Substitutions in an antibody Fv against a PadR family regulator

The target was a PadR family transcriptional regulator from Microbacterium.

Target sequence: MAEMTRLQFDILTALAPARRHGYALIEEVERMTKRRPGVATLYAALNKLENAGFVIPAGDEIVDGRVRRYFVLSPSGVDALATEATQMATRSQIAMASLGLRGATA

Starting Fv, with each chain numbered sequentially: VH: EVQLVESGGGLVQPGGSLRLSCAASGFTLSDYFMHWVRQAPGKGLEWVASIISSFGLTSYADSVKGRFTISADTSKNTAYLQMNSLRAEDTAVYYCARDGDGDGDSDYDDPPFAYWGQGTLVTVSS VL: DIQMTQSPSSLSASVGDRVTITCRASQSIDSYLAWYQQKPGKAPKLLIYSDSKLHSGVPSRFSGSRSGTDFTLTISSLQPEDFATYYCQQEYGDLSFTFGQGTKVEIK

This is the structural model for those sequences.
């Protein structure tokens, strides 16, 4: 996969604890990031993640006459999320260390 | 270049059936929400139905539920609207539209209903 | 479903006028509102999305704004090509994409 977008990363993060349907994903991503994705934007990102093998269908429900399709991380999706999260953590540590050198009293 | 071409409109009697087609080119239809939007003569736009075929998800306006079926054939890159039990109030120009103008690499914001076909006229009359 | 109510239904204006059109949602839809322009015999054209973002190629005289559930399309200086019908559309609802009834902008 090309470089993971912020929305793609946030979707994977939102799916880490449990399966979710598309609307619940929108709400969870908004809760996590303070930024709500549009419906079409979310499903386009989900489609990319599914084509990469990171997200798979996890059942359907019909609620109030509407289909709710659930999604879950695949094993490779868990690995992709962990890899990206580790890289972000490493880059963050390097940045914070670099800022500490600017403020050193030595 | 993204293009959408509707076909299949015509004159049909009340209670009859008609199938509309929306042939897509310049993109993979199954990757996007596809929509049907209709406009009765002299009236406003009315959303009818939507599909994203890669997930098998469909949605319908209340006015057409149980009578209309949206579908897609990914091998032909074409969406369809099967219209059954047609009524005079279904007389309209029917447009197909594609949601978004990204390929899944957009970050949070995509334009909705950015591409439209030319429309095809359905007349339901005795 | 989320109901979108536009006002006015029609208005008359002269070239150069500032024109405002309002759309009210029946519930909160956050910023998920789009505006379309339609000329007779043509398909609608997307102008604005996410309540205020200008679609590519749309002139800067078009702008959008939001106050709660009230959304406004403004044309700062009306041009001859702007005489058309304008529609708002919500995309907040779960797989629901309802339009307002339209506002016709006519030459005075």
């Amino acid at each position: 996969m090309a470089e993971m977008t912020r929305l793609q990363f946030d979707i994977l993060t939102a799916l880490a604890p449990a399966r979710r349907h598309g609307y619940a994903l929108i709400e969870e991503v908004e809760r996590m990031t303070k930024r709500r994705p549009g419906v079409a934007t979310l499903y386009a990102a989900l489609n990319k993640l599914e084509n990469a093998g990171f997200v798979i269908p996890a059942g359907d429900e019909i609620v109030d006459g509407r289909v709710r399709r659930y999604f879950v991380l695949s094993p490779s999706g868990v690995d992709a999320l962990a890899t990206e999260a580790t890289q972000m953590a490493t880059r963050s540590q390097i940045a914070m260390a670099s800022l500490g050198l600017r403020g050193a009293t030595a | 270049e993204v293009q959408l071409v509707e076909s299949g409109g015509g004159l049909v009697q009340p209670g009859g059936s008609l199938r509309l087609s929306c042939a897509a080119s310049g993109f993979t239809l199954s990757d996007y929400f596809m929509h049907w939007v209709r406009q009765a003569p002299g009236k406003g736009l009315e959303w009818v139905a939507s599909i994203i075929s890669s997930f098998g998800l469909t949605s319908y306006a209340d006015s057409v539920k149980g009578r209309f079926t949206i579908s897609a054939d990914t091998s032909k890159n074409t969406a369809y609207l099967q219209m059954n039990s047609l009524r005079a109030e279904d007389t309209a120009v029917y447009y197909c539209a594609r949601d978004g103008d990204g390929d899944g690499d957009s970050d949070y914001d995509d334009p909705p209903f950015a591409y439209w076909g030319q429309g095809t006229l359905v007349t339901v009359s005795s | 479903d989320i109901q979108m109510t536009q006002s006015p239904s029609s208005l008359s204006a002269s070239v150069g006028d500032r024109v405002t059109i309002t759309c009210r949602a029946s519930q909160s839809i956050d910023s998920y509102l789009a505006w379309y322009q339609q000329k007779p015999g043509k398909a609608p054209k997307l102008l604005i999305y996410s309540d205020s973002k200008l679609h590519s190629g749309v002139p800067s005289r078009f702008s959008g704004s939001r106050s709660g559930t009230d959304f406004t399309l403004t044309i700062s200086s009306l041009q001859p090509e702007d005489f058309a019908t304008y529609y708002c559309q919500q995309e907040y609802g779960d797989l629901s994409f309802t339009f307002g009834q339209g506002t016709k902008v006519e030459i005075k």

All complexes were modelled, so the structures and binding outcomes are predictions rather than measurements.

The first mutant, heavy F55W/light D30W, was computed to be unfavorable relative to the starting design. Heavy F55, in CDR-H2, had rested against target Y43, L46, N47, E50 and F71, while light D30, in CDR-L1, had sat near the like charge of target E30. The mutant could not be placed reliably on the target, so neither tryptophan could be assigned contacts or singled out as the cause. The starting design was retained.

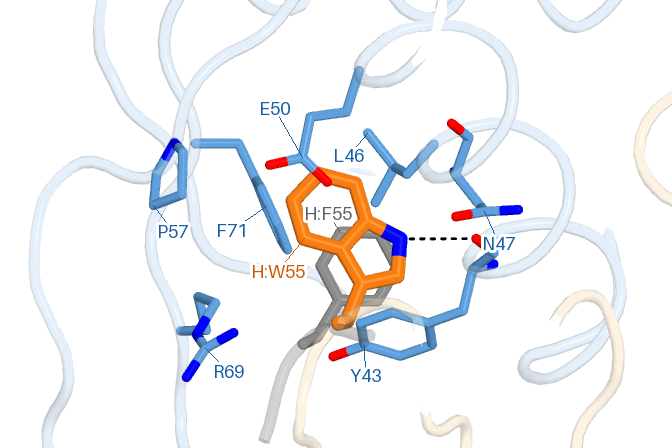
Heavy F55W near target Y43, L46, N47, E50 and F71, with the old side chain in gray, the new one in orange and target residues in blue. Throughout, dashed lines are the polar contacts of just the one model drawn; the text follows the consensus of the predictions, so the two can differ.

Heavy Y108L was predicted to be tolerated, with no clear gain, and was not kept. The CDR-H3 tyrosine had lain against target L7, V29, R35 and P37 and hydrogen bonded to D10. Leucine made no lasting contact with the target, and the contacts did not explain why that loss cost so little.

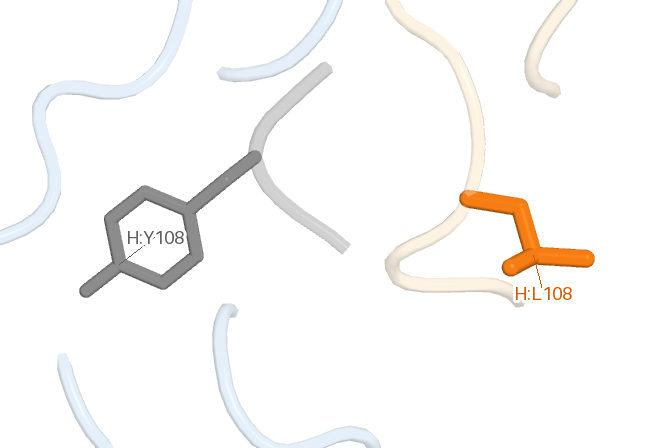
Heavy Y108L, with the old binder laid onto the new pose and no target residue near enough to draw.

With heavy G104A, also in CDR-H3, the modelled interaction was essentially unchanged. Glycine had only grazed target K48, whereas the alanine backbone hydrogen bonded to it. Elsewhere, heavy L57 left target R69, light D1 lost its salt bridge to target R66, and light Y32 lost its bond to the target P37 backbone. Gain and losses may have cancelled, and glycine stayed.

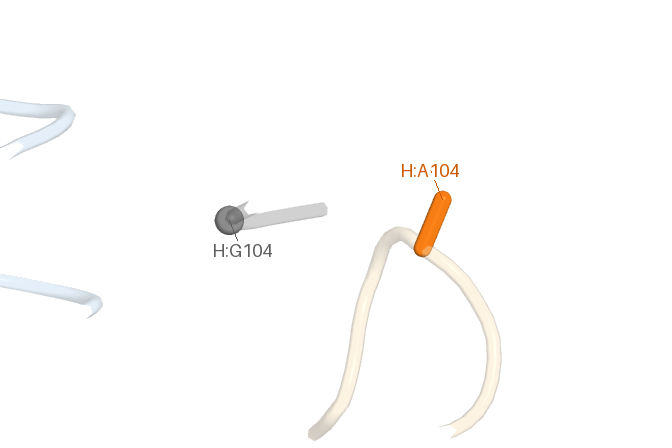
Heavy G104A, with the old binder overlaid on the new pose and no target residue within drawing range.

Heavy D107G made the modelled interaction stronger. The aspartate had leaned on target R6 and hydrogen bonded to the L7 backbone, while glycine merely brushed T5, L7 and T41. Its neighbor, heavy S106, now formed backbone-to-backbone hydrogen bonds with target R6 and L7. Glycine's small size and flexibility probably let CDR-H3 settle against the start of this helix. This mutant became the best design so far.

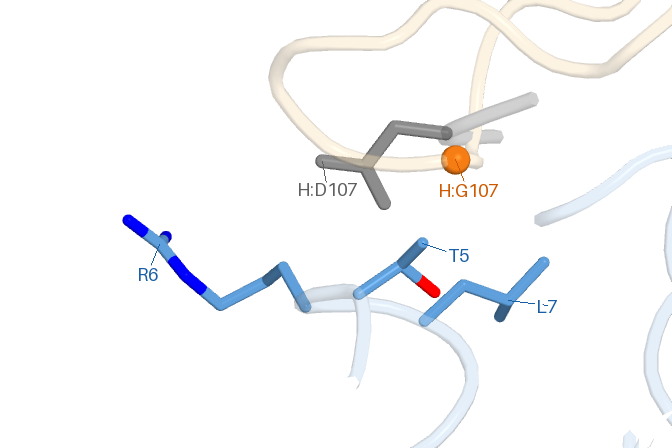
Heavy D107G beside target T5, R6 and L7.

Heavy F55Y/D109Q was expected to hurt binding and was dropped. Tyrosine added hydrogen bonds to target E50 and the L46 and N47 backbone, but gave up the phenylalanine's contact with Y43. In CDR-H3, heavy D109 had formed a salt bridge with target R35, whereas the neutral glutamine only skimmed T41. New bonds elsewhere, including a salt bridge from light D94 to target R66, did not compensate. The lost R35 pairing was a plausible cause, though neither substitution was isolated.

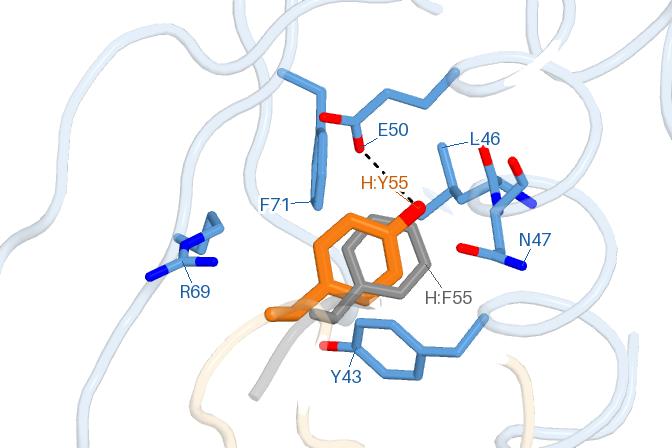
Heavy F55Y among target Y43, L46, N47, E50, R69 and F71.

Heavy Y108N was predicted to be severely damaging against the best design so far. Here the tyrosine had lain against target R6, L7, V29, R35 and P37 and bonded to D10, and with asparagine no dependable complex emerged. A short polar side chain probably could not cover these hydrocarbon surfaces. Leucine had been tolerated earlier, but it was nonpolar and had been tried before heavy D107G.

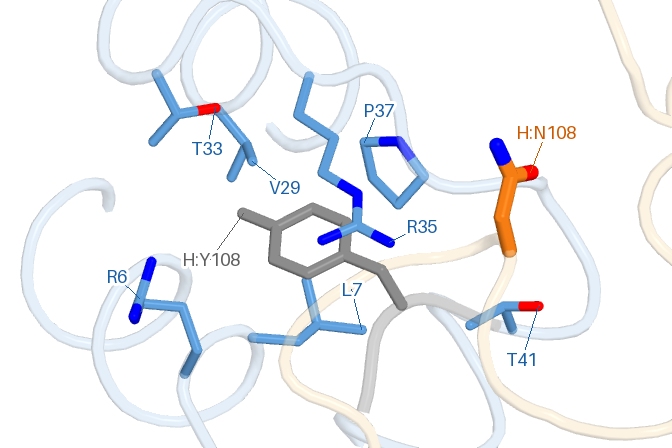
Heavy Y108N laid onto the earlier design's pose, near target R6, L7, V29, R35 and P37.

Heavy F33A/S106T was computed to be favorable and became the best design so far. In CDR-H1, heavy F33 had contacted target A40 and Y43, while alanine scarcely reached A40. Heavy I52 gained contact with target Y43, perhaps using the vacated room, and heavy S54 lost its hydrogen bond to target N47. Threonine at heavy 106 kept the backbone bonds to target R6 and L7 and also nestled against R6, plausibly through its extra methyl group. The credit could not be divided between the substitutions.

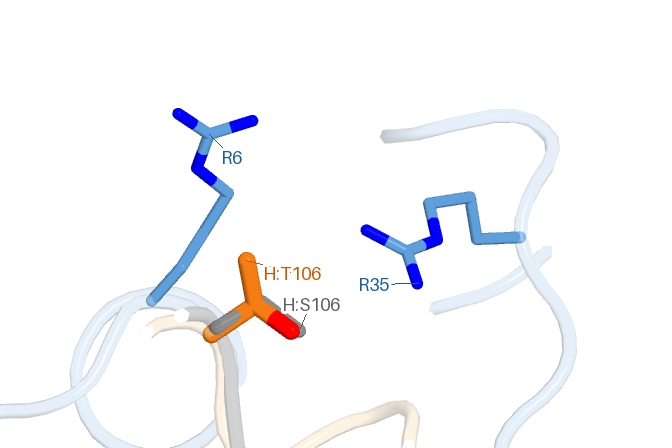
Heavy S106T with target R6 and R35.

The modelled interaction became much weaker with heavy D103W/Y108W, which was discarded. Heavy D103, in CDR-H3, had made no persistent contact, and its replacement reached target Q8, A44, A45 and K48. Tryptophan at heavy 108 still met target L7, V29, R35 and P37 but lost R6 and the hydrogen bond to D10. Either bulky ring may have strained the loop, and the added contact did not make up for whatever was lost.

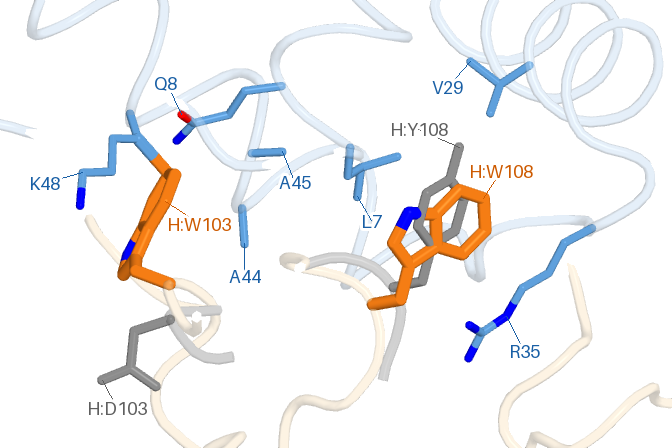
Heavy Y108W and D103W with target L7, Q8, V29, R35, A44, A45 and K48.

Heavy T106L/light L95Y was predicted to be damaging and was not carried forward. Leucine still lay against target R6 and kept the backbone bond to L7, but the backbone bond to R6 disappeared. In CDR-L3, light L95 had been at the fringe of target V39 and A40, and tyrosine made fuller contact with V39. The lost backbone bond may have outweighed that gain, although the substitutions were only tried together.

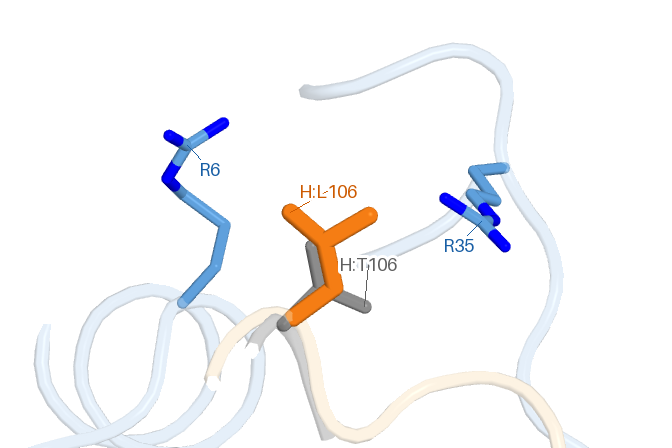
Heavy T106L next to target R6 and R35.

For heavy Y108N/light G93K, the computed outcome was unfavorable, leaving the best design so far in place. Asparagine gave up the tyrosine's contacts and only grazed target R35, R36 and T41, and heavy T106 lost its backbone bonds to target R6 and L7. Light G93, in CDR-L3, had brushed target V39. Lysine instead lay against R36, and light L95 closed on target V39. The result agreed with asparagine's earlier effect, but lysine's share was unknown.

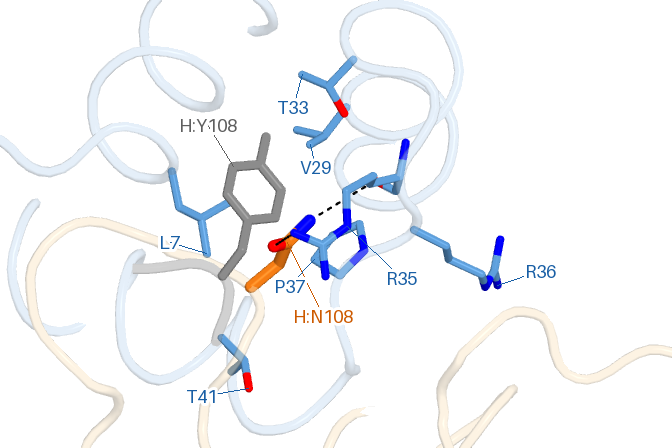
Heavy Y108N near target L7, V29, R35, R36, P37 and T41.

Heavy Y108Q weakened the modelled interaction and was set aside. Of the tyrosine's partners, glutamine retained only target L7. Target R35 gained a salt bridge with light D30 and hydrogen bonds with light S31 and Y32, but these apparently could not replace the ring's broad contact and its bond to target D10.

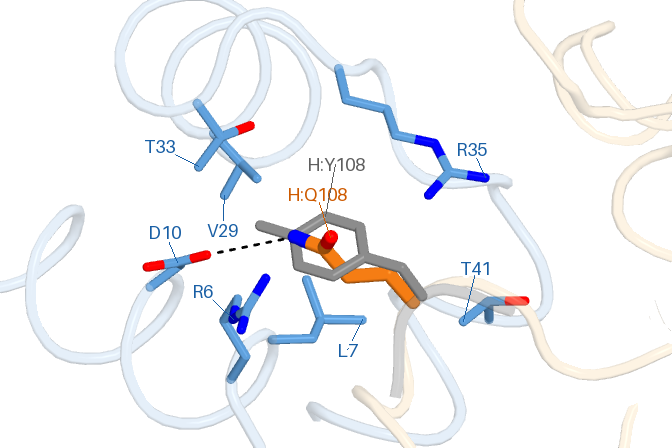
Heavy Y108Q with target R6, L7, D10, V29 and R35.

Heavy F55A was predicted to be advantageous and became the best design so far. Phenylalanine had contacted target Y43, L46, N47 and F71, and alanine kept only Y43. In CDR-H1, the backbones of heavy S30 and D31 now hydrogen bonded to target N47, and D31 exchanged its earlier N47 bond for one to N51. Removing the ring probably let CDR-H1 fit this helix better. That would agree with the earlier tryptophan and tyrosine mutants, though each carried another substitution.

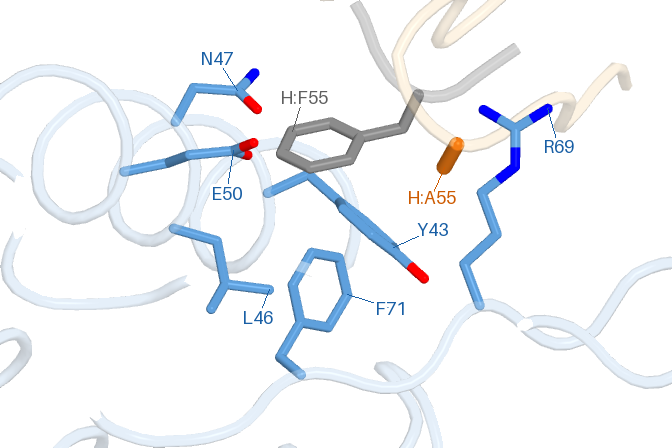
Heavy F55A with target Y43, L46, N47, E50, R69 and F71.

Light H55Q was computed to be neutral and was not adopted. Neither histidine nor glutamine at this CDR-L2 position engaged the target consistently, which probably explained the lack of effect.

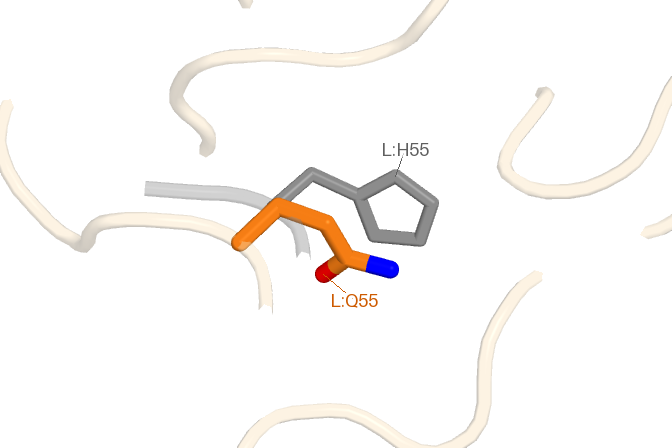
Light H55Q, with no target residue close enough to show.

Heavy G104P/P112V was expected to hurt binding badly and was rejected. Neither CDR-H3 position held a contact with the target before or after. However, the Fv shifted on the target, and heavy D31 and S54 lost hydrogen bonds to target N47, the latter having been present again in the best design so far. Proline restricts the backbone, so adding one and removing another may have reshaped the loop.

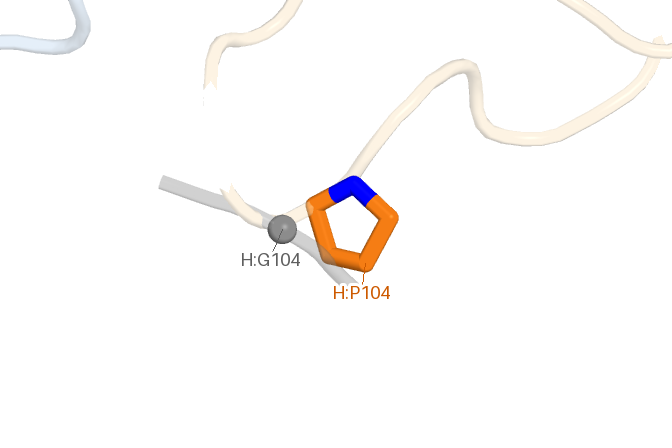
Heavy G104P, with no target residue near enough to appear.

Heavy D109Y made the modelled interaction far weaker and was not kept. The salt bridge to target R35 vanished, and tyrosine made only glancing contact with T41. Heavy D31 and S54 also lost their bonds to target N47. Together with the earlier mutant containing glutamine here, this suggested that a negative charge facing R35 helped position the Fv.

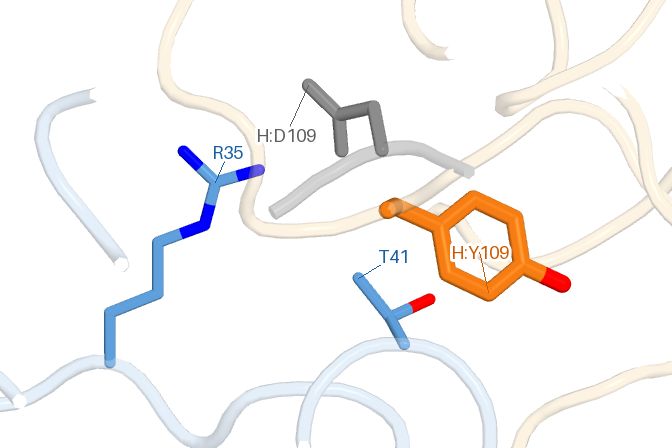
Heavy D109Y with target R35 and T41.

The best design overall carried heavy F33A/F55A/S106T/D107G and an unchanged light chain. It was predicted to bind far better than the starting design, with moderate confidence in the modelled interface.

Final sequence: VH: EVQLVESGGGLVQPGGSLRLSCAASGFTLSDYAMHWVRQAPGKGLEWVASIISSAGLTSYADSVKGRFTISADTSKNTAYLQMNSLRAEDTAVYYCARDGDGDGDTGYDDPPFAYWGQGTLVTVSS VL: DIQMTQSPSSLSASVGDRVTITCRASQSIDSYLAWYQQKPGKAPKLLIYSDSKLHSGVPSRFSGSRSGTDFTLTISSLQPEDFATYYCQQEYGDLSFTFGQGTKVEIK

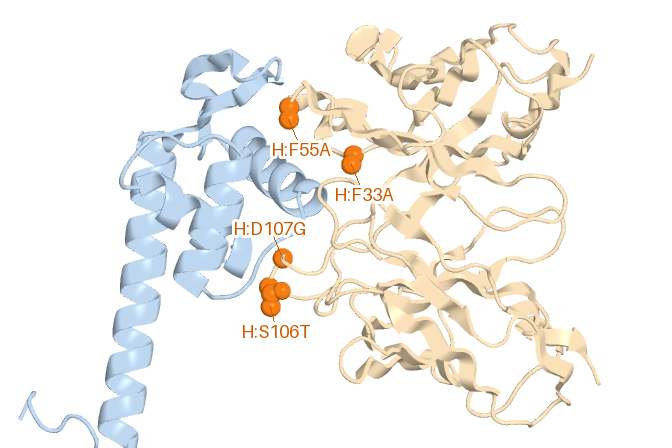
The final complex, with the target in pale blue, the binder in pale orange and side chains that differ from the start as orange spheres.

For this target, the predictions favored an interface anchored by CDR-H3. Tyrosine at heavy 108 covered target R6, L7, V29, R35 and P37 and bonded to D10, while aspartate at heavy 109 paired with target R35. Glycine at heavy 107 appeared to let a small residue at heavy 106, serine or threonine, bond through its backbone to target R6 and L7. Along the helix bearing target Y43, N47 and N51, the predictions favored alanine at heavy 55 and, alongside S106T, at heavy 33. Heavy I52 and L57 supplied nonpolar contact with Y43, and heavy S30, D31 and S54 supplied hydrogen bonds to the helix. Acidic residues at heavy 101 and light 94 also met target K48 and R36, though neither was varied. The predictions argued against amide side chains at heavy 108 and against losing the charge at heavy 109. Less certainly, because the substitutions came in pairs, they disfavored larger rings at heavy 55, extra bulk in CDR-H3 and changes to that loop's prolines.